The target is a DUF5678 domain-containing protein: MAKTKYKEFVDLMIKNNKEIFDQFKTLHDQYGLNPDELQEKFNKEGAKVVRIVREWEDKLCRRSEGSGYGSYSGNLAEKFQSEVRKIFPQIDAVGIIVFSIKKITPK

The starting nanobody, numbered sequentially rather than by an antibody scheme: QVQLVESGGGLVQPGGSLRLSCAASGRDFKLYTMNWVRQPPGKGLEWVSGIGHGGRIKTYADSVEGRFTIIRDNDKKMVYLQMTSLKTEDTAVYYCAKGIYTEDGTELDYEGQGTQVTVSS

Modelled complex:
Amino acid sequence: MAKTKYKEFVDLMIKNNKEIFDQFKTLHDQYGLNPDELQEKFNKEGAKVVRIVREWEDKLCRRSEGSGYGSYSGNLAEKFQSEVRKIFPQIDAVGIIVFSIKKITPK
Amino acid sequence: QVQLVESGGGLVQPGGSLRLSCAASGRDFKLYTMNWVRQPPGKGLEWVSGIGHGGRIKTYADSVEGRFTIIRDNDKKMVYLQMTSLKTEDTAVYYCAKGIYTEDGTELDYEGQGTQVTVSS
Repeated sequence: MAKTKYKEFVDLMIKNNKEIFDQFKTLHDQYGLNPDELQEKFNKEGAKVVRIVREWEDKLCRRSEGSGYGSYSGNLAEKFQSEVRKIFPQIDAVGIIVFSIKKITPK
Repeated sequence: QVQLVESGGGLVQPGGSLRLSCAASGRDFKLYTMNWVRQPPGKGLEWVSGIGHGGRIKTYADSVEGRFTIIRDNDKKMVYLQMTSLKTEDTAVYYCAKGIYTEDGTELDYEGQGTQVTVSS
């Protein structure tokens, strides 16, 4: 039941954001073949996807806290992320610094 | 907003070791790649190491590869830099920085005072 729930939630996330995930899949697969040339574009476009993924991870964890049934194990977020990585194995490379750093901004 | 506080610096002899810590606050820590940058005396900032948002991908400047290890703990909102085989040229103020993406490319955003590392006989 819990494993079905996190897999179904990944599917729903992708369905609800289909255009973004379809565009990302194309870039993601190109990135796997040519990471050096595509890293900056992958970072820029992939940041949108990472934000959506983290928002849906939070939604899943909040729903499980309120249910009072099933496992609330600390690994639910990790199982969700693992399912995402099965679809997008390169997603962890979003945001890796390449080449020169143009600005370092003090706050 | 993510606030960053560095610690763990000090005076060590060449060949010595130090572990730097970066304590982060804020809800969005897991969204950012995290990085260490350093400023040697009288010089500009240089990038040292980075770690992906999931903690699985680690990158290093050539000058530190094999000697430094970056680690993050997303639950505790911590970033670490384990430094070994320290050299005098590693003397610098070390800053923890988040990676952000702008129209001009990737930028590093830091706000801490940094932590001083001095490697000297």

All structures and outcomes here are computed predictions, not laboratory measurements.

## Step 1: Y101D

Q: In the binder's CDR3 loop, Y101 rests against target N43, A47 and G95 and hydrogen-bonds to the G95 backbone. Is the Y101D variant predicted to outperform the starting sequence?

A: No, it underperforms. Aspartate hydrogen-bonds to target N43 but seems too short to reach the others, and binder T106 loses its bonds to target E40.

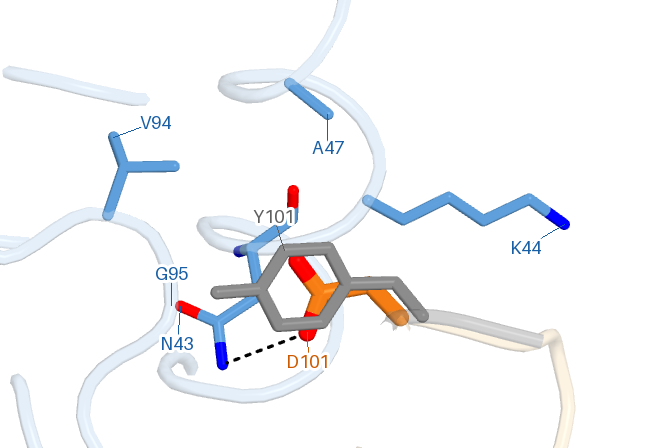
Y101D near target N43, A47 and G95, with the old side chain gray, the new one orange and target residues blue. Dashes in these pictures mark polar contacts in a single prediction; some don't hold up in repeat predictions, and the text doesn't count them.

## Step 2: Aromatics in CDR3

Q: Binder Y101 bonds to target G95, while binder D104 grazes target K102. Before I order Y101W with D104F, do they hurt predicted binding?

A: Yes, it suffers. No reliable bound structure emerges, so contacts cannot explain why.

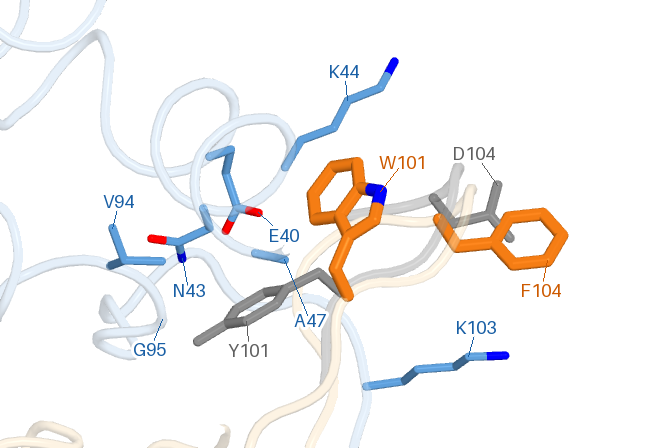
Y101W and D104F near target E40, N43 and G95.

## Step 3: Charges and rings

Q: Binder R56, in CDR2, forms salt bridges with target E78 and D92. Binder E107 pairs with target K103, binder Y110 lies along target residues 104 to 107, and binder R27 has no lasting partner. What do R27D, R56W, E107Q and Y110F do to predicted affinity?

A: They leave it about unchanged and are not kept. Tryptophan lies against target R85, I91 and D92, perhaps offsetting the lost salt bridges and CDR3 contacts.

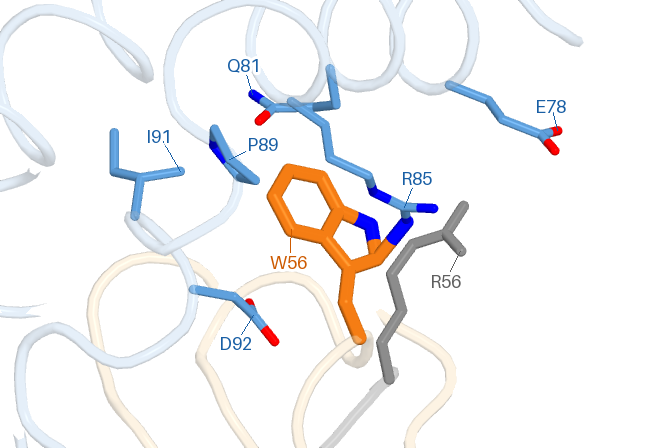
R56W near target E78, R85, I91 and D92.

## Step 4: L31V

Q: In CDR1, binder L31 leans on V50, R51 and R54 of a target helix. Is L31V predicted to bind worse than the parent sequence, our best so far?

A: No, it is better, and becomes the parent sequence. Valine still touches target R51 and R54. The shorter side chain may fit the helix more comfortably, though the contacts show no clear gain.

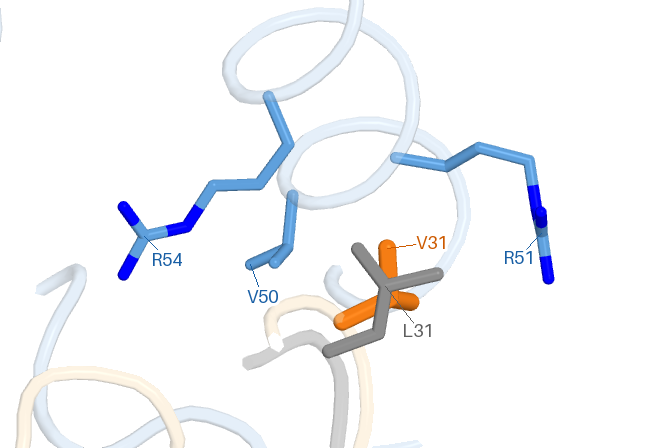
L31V beside target V50, R51 and R54.

## Step 5: All three loops

Q: Binder V31 touches target R51 and R54, binder G54 grazes target R54, and binder R56 pairs with target D92. Binder L108 shares backbone hydrogen bonds with target K103 and T105. Is a variant with V31L, G54F, R56G and L108D predicted to outperform the parent sequence?

A: No, it underperforms badly. The binder shifts, and although its F54 reaches target Q81, R85 and D92, the backbone pairing at binder position 108 disappears. Aspartate there probably suits hydrophobic target I97 poorly, but its effect is not isolated.

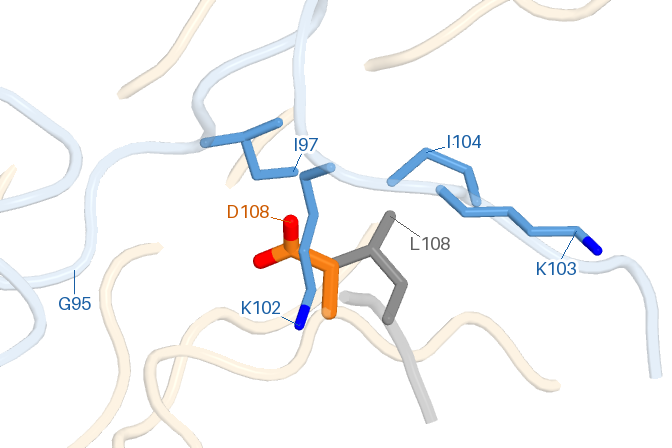
L108D near target I97, K103 and I104.

## Step 6: R56E

Q: Binder R56 pairs with target D92 but sits near the positive target R85. Before I order R56E, does it hurt modelled binding?

A: Yes, it suffers. Glutamate finds no stable partner, suggesting that attraction to target D92 matters more than relieving repulsion from R85.

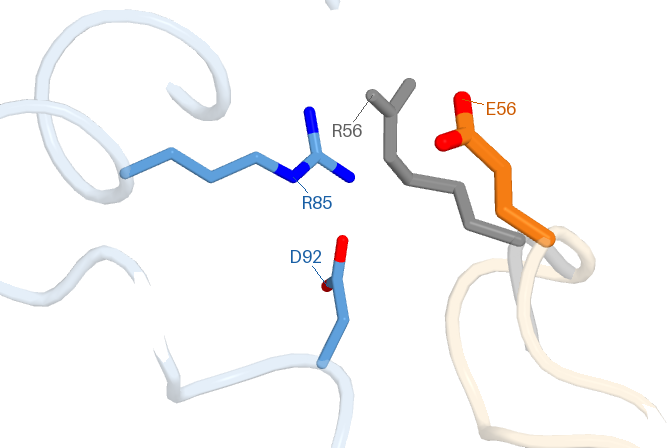
R56E near target R85 and D92.

## Step 7: N35K and G54S

Q: Binder N35 and G54 only brush target I97 and R54, respectively. What do N35K and G54S do to predicted affinity?

A: They lower it sharply, leaving no dependable complex. A long, charged lysine may fit poorly near target I97, but that is conjecture.

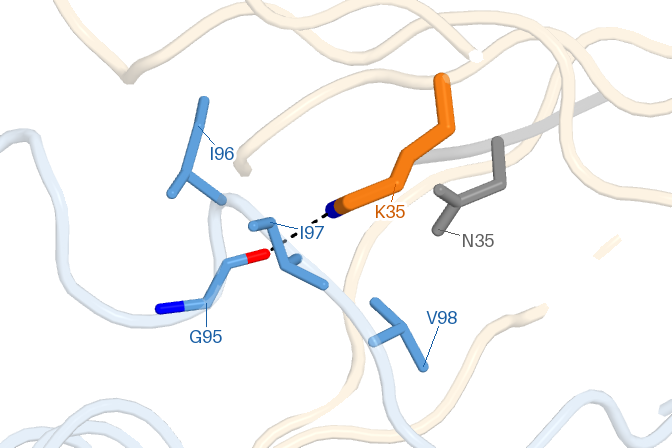
N35K near target I96 and I97.

## Step 8: Y101Q and T106D

Q: Binder Y101 touches target N43, A47 and G95, while binder T106 bonds to target E40 and touches I97. Is Y101Q with T106D predicted to bind worse than the parent sequence?

A: No, it is better, and both substitutions carry forward. Glutamine lies against target N43 and K44, while aspartate hydrogen-bonds to N43 and still touches I97. Together they may better match this polar stretch of helix.

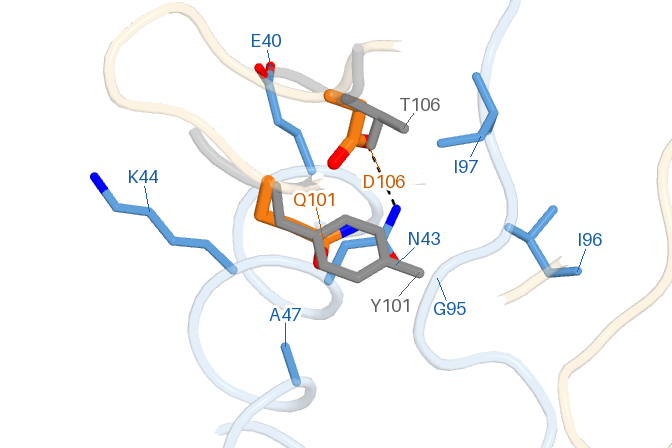
Y101Q and T106D near target E40, N43, K44 and I97.

## Step 9: H53F

Q: In CDR2, binder H53 touches target V50 and hydrogen-bonds to the target I91 backbone. Is H53F predicted to outperform the parent sequence?

A: No, it falls far short. Phenylalanine contacts target V50, I91 and D92, but its ring cannot make that hydrogen bond, a loss that apparently goes uncompensated here.

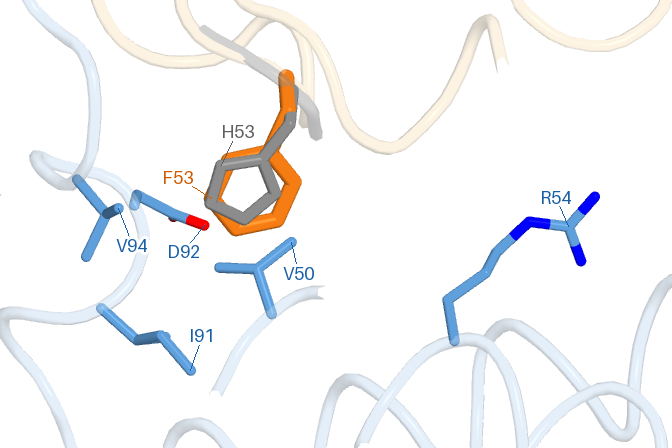
H53F near target V50, I91 and D92.

## Step 10: D28E and H53F

Q: Binder D28 forms a salt bridge with target R51, and binder H53 bonds to target I91. Before I order D28E with H53F, do they hurt predicted binding?

A: Yes, severely. Glutamate preserves the bridge, and phenylalanine's backbone bonds to target R54, but neither seems to replace histidine's lost bond.

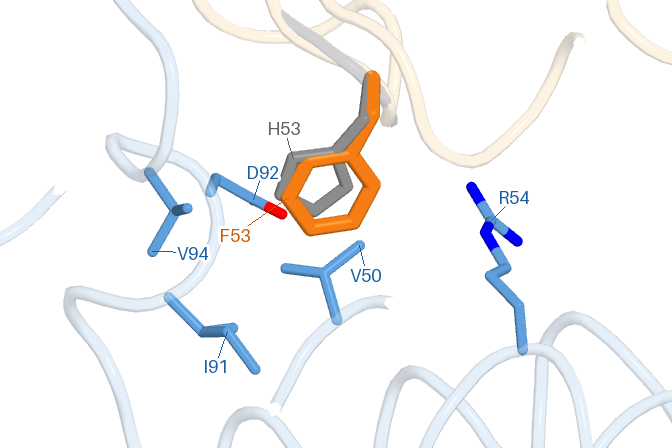
H53F near target V50, R54 and I91.

## Step 11: More hydrophobic side chains

Q: Binder N35 and E107 skim target I97, binder R56 pairs with target D92, and binder L108 contacts target I101 and I104. What do N35I, R56Y, E107Y and L108W do to predicted affinity?

A: They lower it greatly, and the binder cannot be placed with confidence. Crowding by adjacent rings and loss of the salt bridge are possible causes.

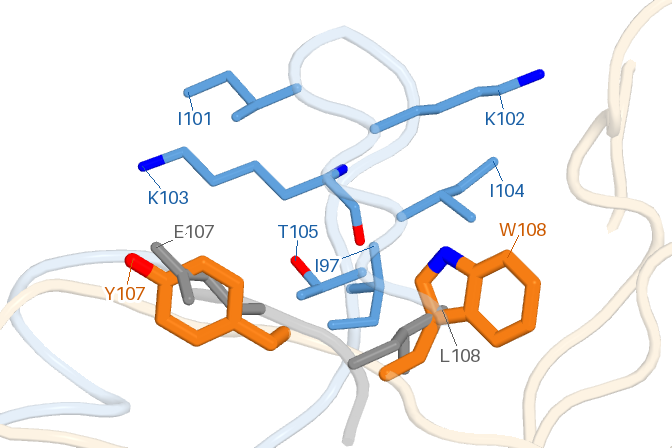
L108W and E107Y near target I97, I101 and I104.

## Step 12: Rearranged charges

Q: Binder Y32 grazes target R51, and binder E107 grazes target I97, K102 and I104. Binder H53 and D106 bond to target I91 and N43, respectively. Is a variant with Y32E, H53N, D106K and E107D predicted to bind worse than the parent sequence?

A: Yes, far worse, with no trustworthy bound arrangement. Disturbing two hydrogen-bonding sites at once may be responsible.

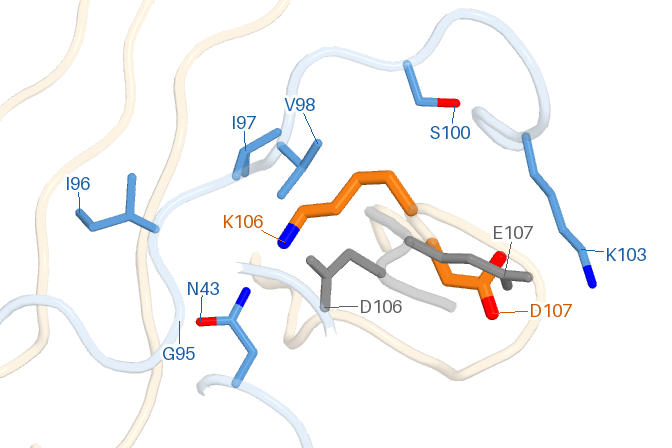
D106K and E107D near target N43, I97 and K103.

## Step 13: Smaller side chains

Q: Binder V31 touches target R51 and R54, with binder Y32 nearby. Binder R56 pairs with target D92, and binder D106 bonds to target N43. Are V31A, Y32D, R56D and D106S together predicted to outperform the parent sequence?

A: No, they underperform by a wide margin. Alanine keeps only target R54, binder D32 has no steady partner, and serine bonds to target E40 while losing N43. Binder D56 faces target D92, probably turning attraction into repulsion.

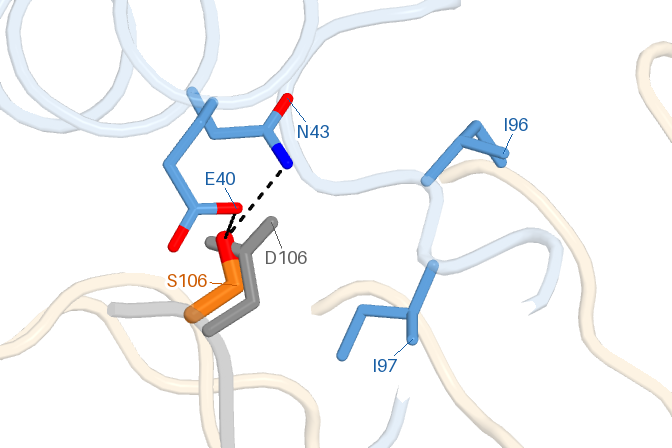
D106S near target E40, N43 and I97.

## Step 14: Bulk and positive charge

Q: Binder G52 skims target D92 and I96, and binder D104 skims target E40. Binder Q101 touches target N43 and K44, and binder Y110 touches target T105. Before I order G52W, Q101Y, D104K and Y110R, do they hurt computed binding?

A: Yes, heavily, and no convincing complex forms. Tryptophan may not fit in glycine's space, and the added positive charges may repel the target's lysines.

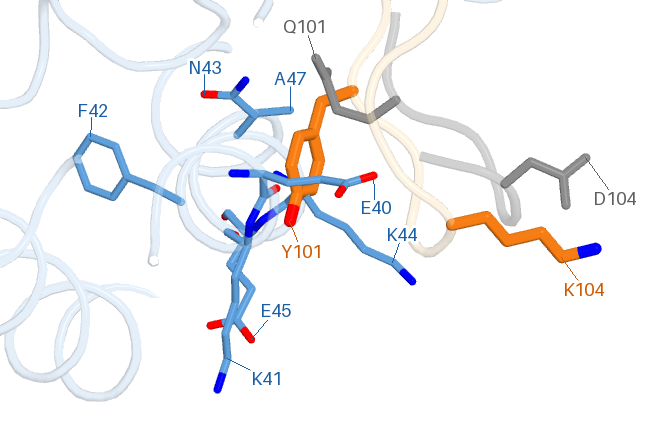
Q101Y and D104K, laid onto the parent sequence's pose, near target E40, N43 and K44.

## Step 15: Serines and a phenylalanine

Q: Binder T33 and H53 bond to the backbones of target G95 and I91, respectively. Binder G52 brushes target D92 and I96, and binder G54 brushes target R54. What do T33S, G52S, H53F and G54S do to predicted affinity?

A: They raise it, and all join the parent sequence. Binder S33 and S52 keep the earlier contacts, while F53 nestles among target V50, R54, I91 and D92. Binder S54 adds a hydrogen bond to target D92, and binder K30 gains a salt bridge with target D58.

Since H53F alone fares much worse, its effect depends on its company. Plausibly S54 supplies the polar anchor that phenylalanine lacks, although no serine is tested separately.

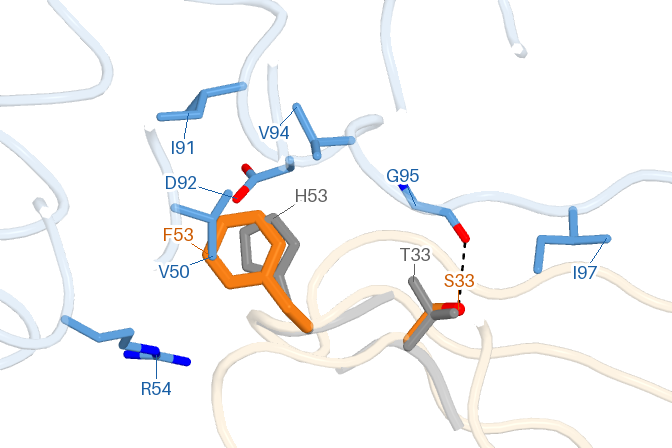
H53F and T33S near target V50, R54, D92 and G95.

## Step 16: Y110W

Q: Binder Y110 now rests on target P106. Is Y110W predicted to bind worse than the parent sequence?

A: No, they are comparable, and tyrosine stays. Tryptophan spreads across target I104, T105 and P106, but wider contact here apparently adds little.

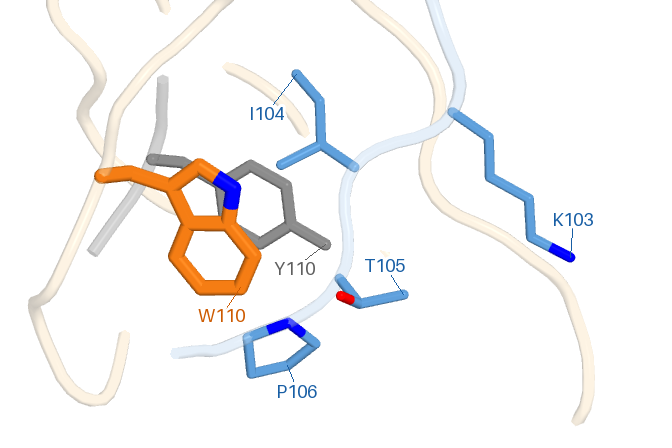
Y110W beside target I104, T105 and P106.

## Step 17: S33F and F53N

Q: Binder S33 bonds to target G95, and binder F53 sits among target V50, R54, I91 and D92. Is S33F with F53N predicted to outperform the parent sequence?

A: No, it underperforms. Binder F33 touches target G95 and I96 without the hydrogen bond, and asparagine retains only a backbone bond to target R54. Either loss could account for the decline.

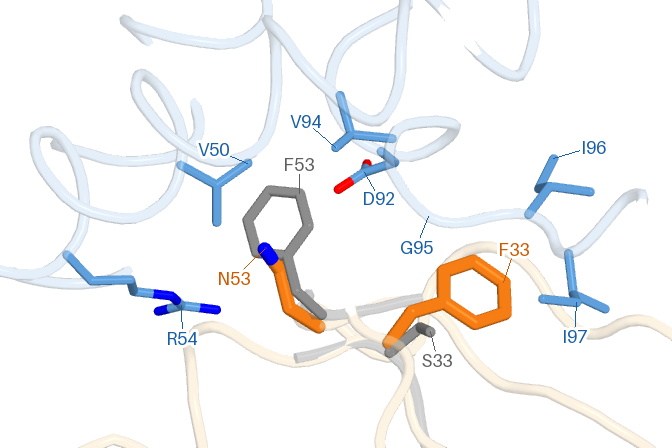
F53N and S33F near target V50, R54, G95 and I96.

## Step 18: V31L and Q101V

Q: Binder V31 now touches target V50, R51 and R54, and binder Q101 touches target N43 and K44. Before I order V31L with Q101V, do they hurt predicted binding?

A: Yes, it suffers. Both positions keep their partners, so contacts explain little, though the result agrees with the earlier preference for valine at binder position 31.

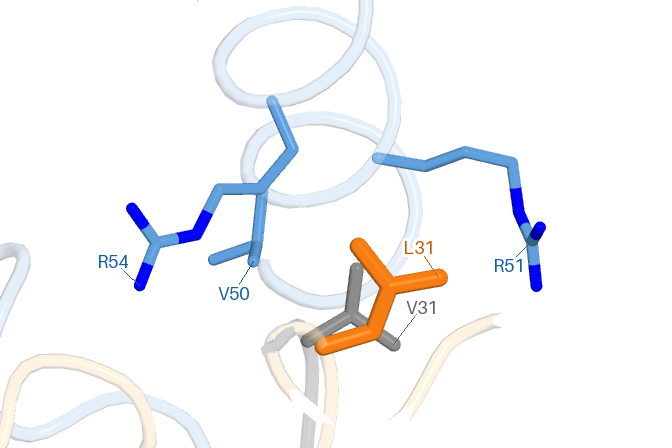
V31L beside target V50, R51 and R54.

## Step 19: Q101Y and D106T

Q: Binder Q101 lies against target N43 and K44, while binder D106 bonds to target N43 near the like-charged E40. What do Q101Y and D106T do to predicted affinity?

A: They lower it. Tyrosine regains its bond to target G95, and threonine pairs with the backbone of target K102 and K103, but the bond to target N43 vanishes. As in step 8, the glutamine and aspartate pair is preferred, possibly for that bond.

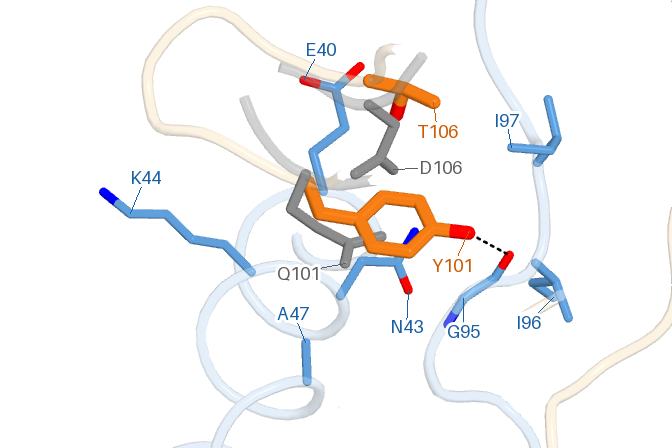
D106T and Q101Y near target E40, N43, K44 and G95.

## What this target wants

The best design comes from step 15 and is predicted to bind far better than the start. It carries L31V, T33S, G52S, H53F, G54S, Y101Q and T106D: QVQLVESGGGLVQPGGSLRLSCAASGRDFKVYSMNWVRQPPGKGLEWVSGISFSGRIKTYADSVEGRFTIIRDNDKKMVYLQMTSLKTEDTAVYYCAKGIQTEDGDELDYEGQGTQVTVSS

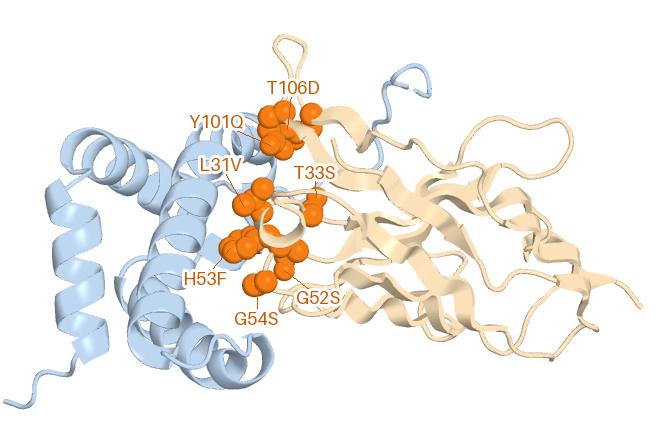
The final complex, with the target pale blue, the binder pale orange and substituted side chains as orange spheres.

In CDR1, the predictions favor a compact valine at binder position 31 against target V50, R51 and R54. Beside it, binder D28 pairs with target R51, and binder K30 with target E57 and D58. A small hydroxyl side chain at binder position 33 reaches the target G95 backbone.

In CDR2, they favor phenylalanine at 53 when the serines accompany it, and histidine otherwise, with serine at 54 and arginine at 56 engaging target D92. In CDR3, they favor glutamine at 101 together with aspartate at 106 around target N43. Hydrophobic binder W47 and L108 between them cover target I97, F99 and I101.

The predictions disfavor acids at binder position 56 and aspartate at 101. Replacing binder N35 or L108, or adding positive charge to CDR3, also looks unfavorable, though that evidence comes only from combined substitutions.